User: The target is a DUF302 domain-containing protein from a Chloroflexota bacterium.

Target sequence: MFQVMLEFDEEWAVNDSHRVEGNFDCEIAVSPIIAKRRAGVYLAMHVTMMTLAGTPTLVVGERPVWRCPVYFNYLPLGEVGTLGTIEVDAQTGEAIPLTPEQISAMQERANAIATRLAPRAVAAV

Starting nanobody, numbered sequentially: QVQLQESGGGLVQAGGSLRLSCAASGSISSFDRMGWYRQAPGKEREQVAGIFSEGVTAYADSVKGRFTISRDNDTVYLQMNSLKPEDTAVYYCAAGEDDSWRSNLGASYWGQGTQVTVSS

In silico complex, binder last:
């Protein structure tokens, strides 16, 4: 399924209907599966090995990007394991760098999850 | 079902070496990542090293240059050289698969851990 996100001004009147017409002419040179893979490599290198990129959404604006949710790689958590988002340039295929603050936050949450997955440590009793 | 089994832990003096192994059983070679986490008493579990399907490796800063990760099919290894007392921890094997066509879900698998103790 291909999805497109459009952003609109806040000034639509509540009870008015409006017709929206537009032409989009931008090159989408990067497939969603490639974008997901590129994001995944970035996350593995910069966050932790157990972070992964989810299904991309094409965001069309001044510059098209593939926006991916970021998950901890643990099936029982599903969507509740969301750590943030990452974007990939839909024309170049380059991951848009996360800020140090974003990386730190993702690492902190991922480490907390990984810690809770550990069996209780066997005390030296 | 998938099971991960670590081996190779033990007691070693500072400056020594150990080689950890982790074998997966009950799997097909579908893991796109395998690697190692560790947890010292009272601390969070942290990544030590990971190896990914595209040949990409990553290491914690504290082990760079001393530890080397490698993988042969469903077996992952961690060669640990120049060991320090600070490396004392339980080491956990981890593996993951990314189900890219099932949207936002992936599976991860974790071993039961092997103790590494580095005496000064």
């Amino acid at each position: 399924m291909f999805q497109v996100m459009l952003e609109f001004d806040e000034e639509w009147a509540v009870n008015d209907s409006h017709r929206v017409e537009g032409n989009f002419d931008c090159e989408i040179a990067v497939s969603p599966i490639i974008a997901k893979r590129r994001a995944g490599v970035y996350l593995a290198m910069h966050v932790t090995m157990m972070t992964l990129a989810g299904t991309p959404t094409l965001v069309v604006g001044e510059r098209p990007v593939w926006r991916c949710p970021v998950y901890f790689n643990y099936l029982p958590l599903g969507e509740v394991g969301t750590l943030g988002t990452i974007e990939v340039d839909a024309q170049t295929g380059e991951a848009i760098p996360l800020t140090p603050e974003q990386i730190s936050a993702m690492q902190e949450r991922a480490n907390a999850i990984a810690t809770r997955l550990a069996p209780r440590a066997v005390a030296a009793v | 079902q998938v099971q991960l089994q670590e081996s190779g832990g033990g007691l070693v003096q500072a400056g020594g070496s150990l080689r950890l192994s982790c074998a997966a059983s009950g799997s097909i070679s579908s893991f796109d990542r395998m690697g190692w986490y560790r947890q010292a008493p009272g601390k969070e579990r942290e990544q030590v090293a990971g190896i990914f399907s595209e040949g990409v490796t990553a290491y914690a800063d504290s082990v760079k240059g001393r530890f080397t990760i490698s993988r042969d099919n469903d077996t992952v290894y961690l060669q640990m050289n120049s060991l320090k007392p600070e490396d004392t921890a339980v080491y956990y094997c981890a593996a993951g698969e990314d189900d890219s066509w099932r949207s936002n879900l992936g599976a991860s698998y974790w071993g039961q851990g092997t103790q590494v103790t580095v005496s000064s």

Expert: All structures and binding effects here are computed predictions, not laboratory measurements.

User: Is predicted binding up, down or flat after A58→N in the binder's CDR2?

Expert: Up. Alanine only grazes target A44, whereas asparagine hydrogen-bonds to the backbone of target A44 and V47 and rests against M45. Its amide seems to supply polar partners that a methyl group cannot. This design becomes the baseline.

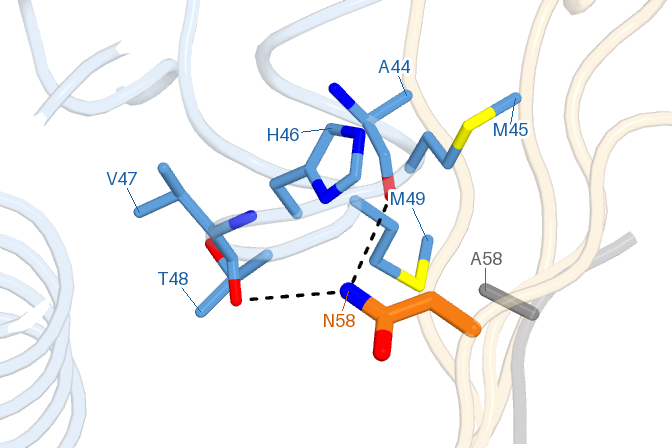
A58→N beside target A44, M45 and V47, with the old side chain gray, the new one orange and target residues blue. Dashes in these pictures mark polar contacts in a single prediction; the discussion ignores those that don't recur across predictions.

User: Is the binder predicted to bind better with G96→R in CDR3?

Expert: No, worse. Glycine scarcely reaches target M50 and N73. Arginine lies against target L52 and N73 and bonds to the T51 backbone, but the binder's framework loses packing on target A114 and T115. A large charged group may fit here only at a cost elsewhere. The baseline stays.

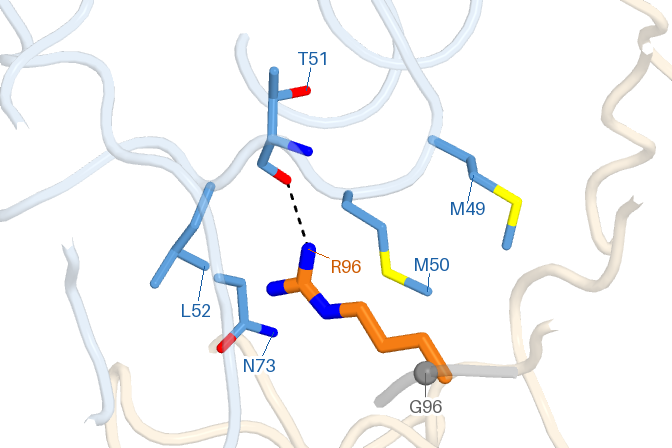
G96→R near target T51, L52 and N73.

User: What is the expected outcome of D98→L + G106→A, both in CDR3?

Expert: Probably diminished binding, so neither is kept. Binder D98 forms a salt bridge with target K36 and packs against target L52, while leucine finds no stable partner. Position 106 trades a backbone hydrogen bond with target L75 for one with N73. The lost charge pair is a plausible cause, though the changes are not separated.

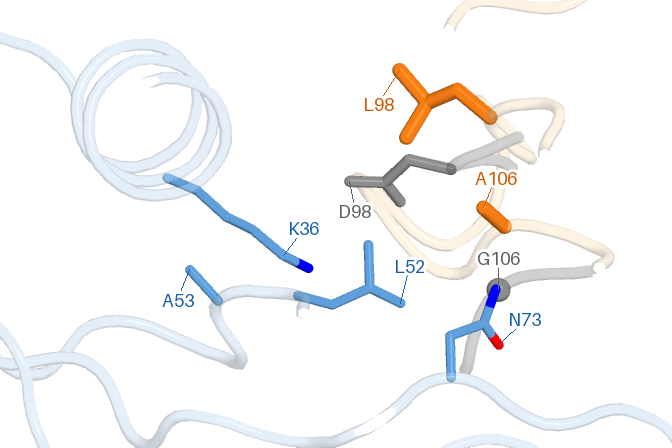
D98→L + G106→A with target K36, L52 and N73.

User: With N58→F + A95→P + N104→L, is modelled binding tightened or loosened?

Expert: Greatly loosened, by the look of it, with no reliable bound arrangement. The changes remove binder N58's bonds to the target backbone and, in CDR3, N104's hydrogen bonds to target T55, Y71 and E79. Proline also constrains the backbone at 95, where alanine brushes target M50. Any of these could be responsible, and all are discarded.

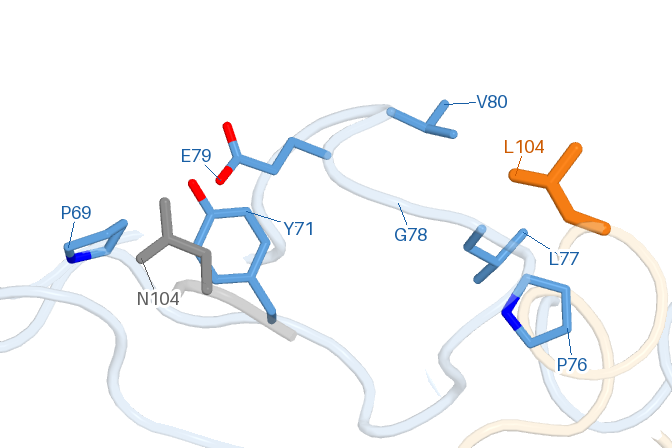
N104→L near target Y71 and E79, with the variant overlaid on the earlier design's pose.

User: Stronger or weaker in the prediction: R33→Y + E97→N?

Expert: Much weaker, again without a trustworthy pose. Binder R33, in CDR1, hydrogen-bonds to the backbone of target M49 and T51 and packs against M49, while E97 in CDR3 hardly meets target N73. Tyrosine cannot reproduce arginine's spread of hydrogen-bond donors, making that change the likelier culprit. The baseline holds.

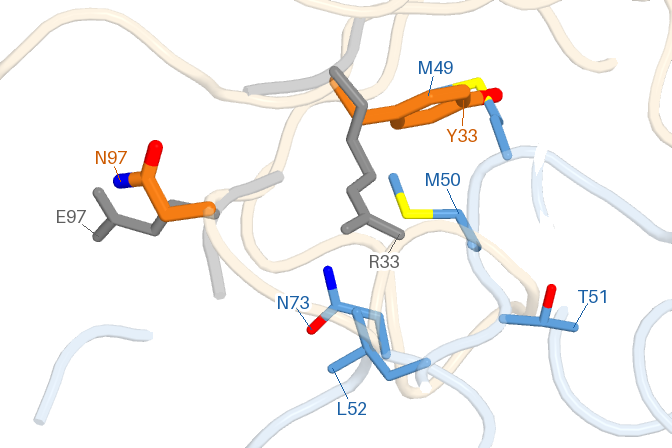
R33→Y + E97→N near target M49, T51 and N73, overlaid on the earlier design's pose.

User: Up, down or flat after E54→I in CDR2?

Expert: Flat, as predicted binding goes. Glutamate's salt bridge with target R37 gives way to isoleucine packing against target V41. The hydrophobic contact may offset the lost charge pair, or neither may matter much. The baseline keeps E54.

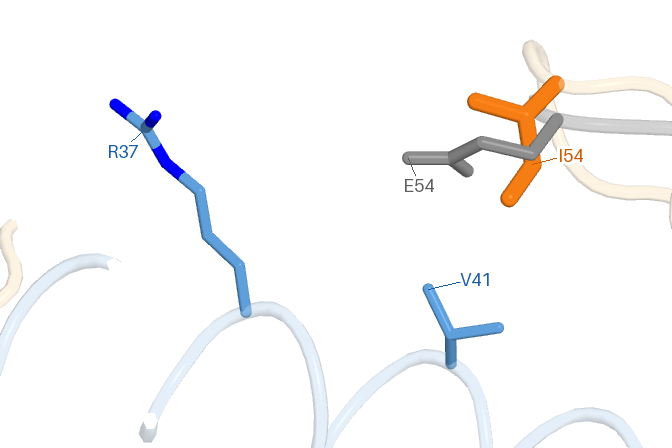
E54→I beside target R37 and V41.

User: Does the binder do better with G96→M + D98→L + G106→A?

Expert: No, predicted binding is about the same, and the baseline stays. Methionine packs against target M50, L52 and N73, where glycine offers almost nothing. L98 again lacks the salt bridge to target K36, and A106 bonds to target N73. Those two changes fare worse on their own, so G96→M makes up the deficit, probably by filling this largely hydrophobic patch with a flexible, uncharged side chain.

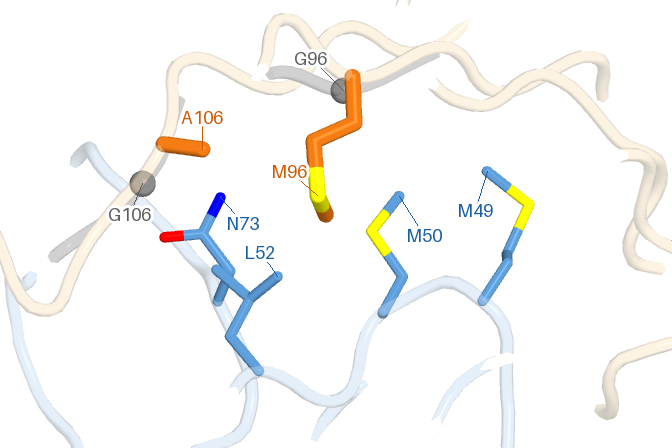
G96→M and G106→A with target M50, L52 and N73.

User: What is expected from G96→M + L105→Y + G106→A?

Expert: Probably improved binding, and this becomes the baseline. M96 and A106 make the same contacts as in the previous design, and binder D98 is retained. Leucine at 105 packs against target L75 and G78, whereas tyrosine only skims L52, N73 and L75. The methionine is a likely contributor, while tyrosine's contacts show no obvious benefit.

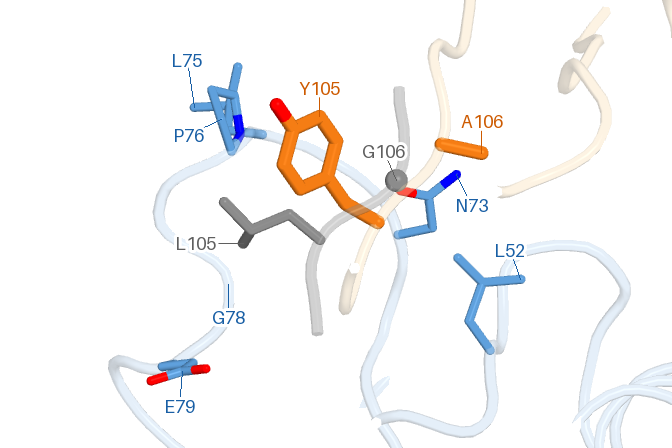
L105→Y and G106→A near target L52, N73, L75 and G78.

User: Does F52→L + M96→L + S108→Q tighten or loosen modelled binding?

Expert: Seemingly neither, so none is adopted. In CDR2, leucine at 52 keeps phenylalanine's contact with target A44 and adds V41. Glutamine at 108 stays against target M50 and gains a bond to the N73 backbone. Leucine at 96, however, retains target M50 but loses L52 and N73. Gains and losses may cancel.

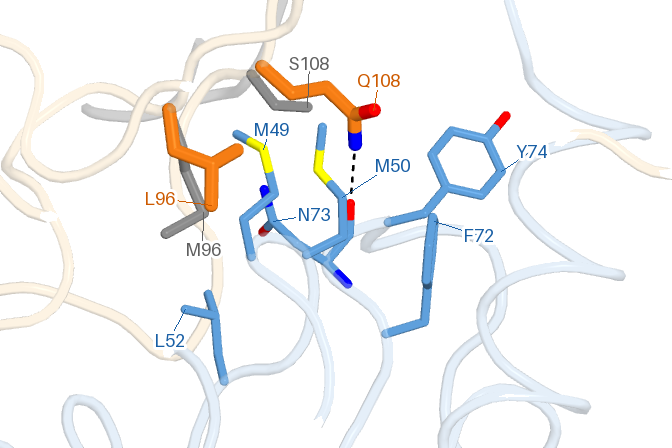
M96→L and S108→Q beside target M50, L52 and N73.

User: Is the F52→W + D99→N + S100→Q variant stronger or weaker?

Expert: Weaker, the prediction says, and it is dropped. Tryptophan adds target V41 to the A44 contact. In the baseline's CDR3, though, D99 now makes the salt bridge to target K36 and packs against target L52, while S100's backbone also bonds to K36. Neither replacement holds a lasting contact, so releasing that lysine may explain the decline.

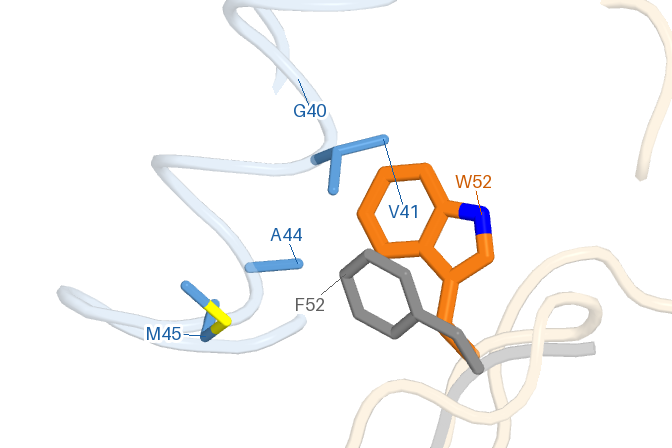
F52→W beside target V41 and A44.

User: Is computed binding up, down or flat after D98→Y + R102→G + S108→A?

Expert: Flat. Binder positions 98 and 102 stay at the fringe of target R37 and T55, respectively, and alanine packs against target M50 as serine does. These CDR3 side chains seem to contribute little that is specific in this baseline, which stays.

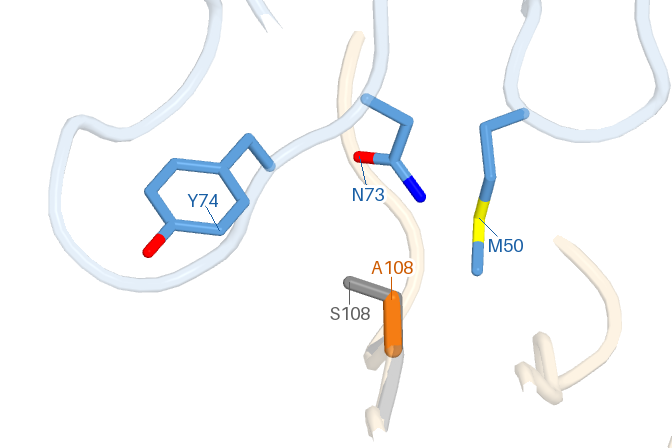
S108→A near target M50 and N73.

User: Is binding predicted to be better with M34→F + F52→L?

Expert: Yes, better, and both enter the baseline. Position 34 in CDR1 only grazes target M49 with either residue. Leucine at 52 packs against target M45, where phenylalanine meets A44. Binder R33 gains packing on target A44 and M96 on target M49, although D99 loses its salt bridge to K36. The pair may let neighboring residues settle closer, but neither change can be credited alone.

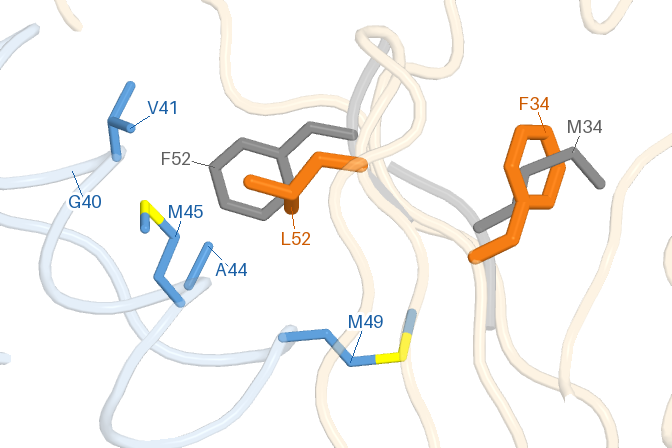
M34→F + F52→L with target A44, M45 and M49.

User: What is the expected outcome of D98→L by itself?

Expert: Probably unchanged binding, so D98 stays. Here the aspartate packs against target L52 with no salt bridge to lose, and leucine makes only slight contact there. The loop also rearranges, with binder S103 and N104 bonding to target K36 in place of S100. The cost of this change may depend on what else holds that lysine.

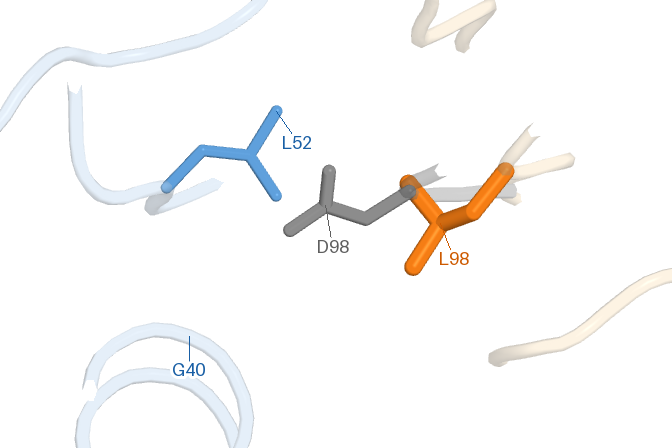
D98→L near target G40 and L52.

User: With V56→T + A94→G + Y109→Q, is predicted binding tightened or loosened?

Expert: Loosened, it appears, and the baseline stands. Position 56 in CDR2 remains marginal to target M45. In CDR3, glycine gives up alanine's packing on target M49, and glutamine loses tyrosine's contact with target L75. Binder W110 also loses target A114. Thinner hydrophobic coverage is a reasonable explanation, though the changes are not separated.

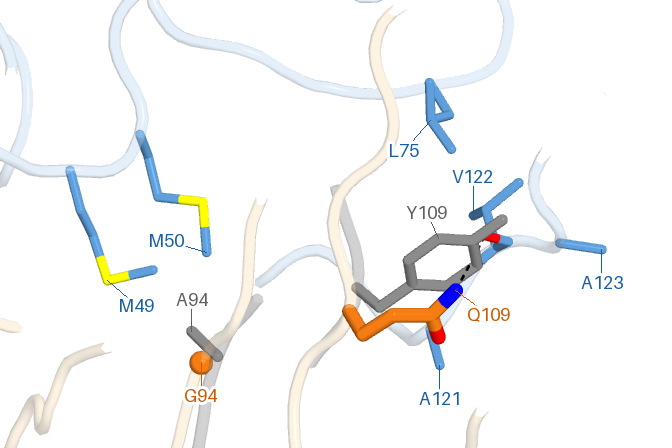
A94→G and Y109→Q near target M49, M50 and L75.

User: Stronger or weaker in the prediction: N58→L + M96→L?

Expert: Much weaker, so both are rejected. Leucine at 58 packs against target A44 and M45, which asparagine now only brushes, but it has no amide for hydrogen bonding. Leucine at 96 keeps target M50 while losing M49, L52 and N73, perhaps because its branched chain lacks methionine's reach. Yet M96→L also appears in a design that comes out level, so it cannot simply take the blame, and the contacts do not fully explain so large a drop.

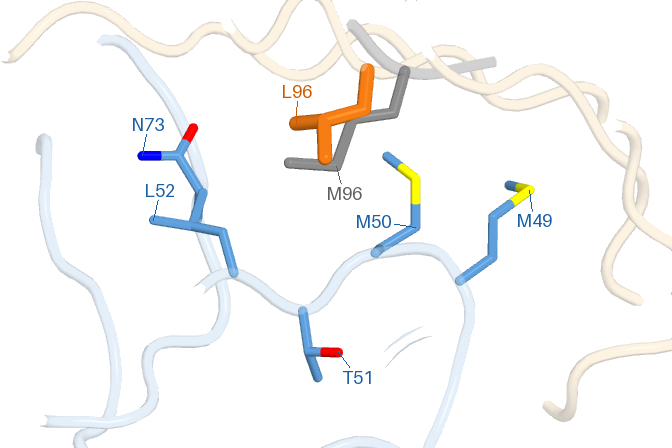
M96→L with target M49, M50, L52 and N73.

User: Which design is best overall, and what does this target want from a binder?

Expert: The best carries M34→F + F52→L + A58→N + G96→M + L105→Y + G106→A. It is predicted to bind far better than the starting nanobody, with moderate confidence in the interface.

Final sequence: QVQLQESGGGLVQAGGSLRLSCAASGSISSFDRFGWYRQAPGKEREQVAGILSEGVTNYADSVKGRFTISRDNDTVYLQMNSLKPEDTAVYYCAAMEDDSWRSNYAASYWGQGTQVTVSS

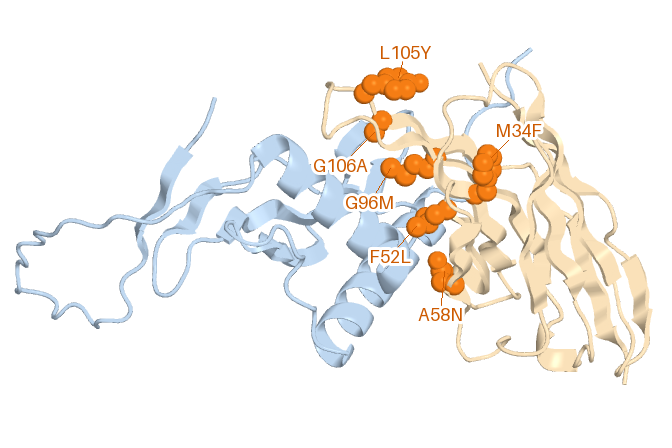
The final complex, with the target pale blue, the binder pale orange and side chains that differ from the start as orange spheres.

The predictions favor hydrophobic coverage of the target loop bearing M49 and M50, supplied by binder Y37, A94, M96 and W110, with Y109 against target L75. Position 96 does best with long, flexible, uncharged methionine. Hydrogen bonds to the target backbone complement this packing, from binder R33 and Q47 around M49 and from S108 near N73, although 108 seems tolerant of substitution.

Beside target A44 and M45, the favored design has asparagine at binder position 58 and leucine at 52, the latter introduced together with F34. CDR3 appears to benefit from a polar hold on target K36, though the partner varies. Framework residues E44 and R45 rest on the target helix spanning N111 to T115, but no change probes them.

The predictions argue against arginine at 96 and, less certainly because the changes come in groups, against replacing R33, putting large hydrophobic residues at 58, removing the polar contacts of D99, S100 or N104, or trimming the packing at 94 and 109.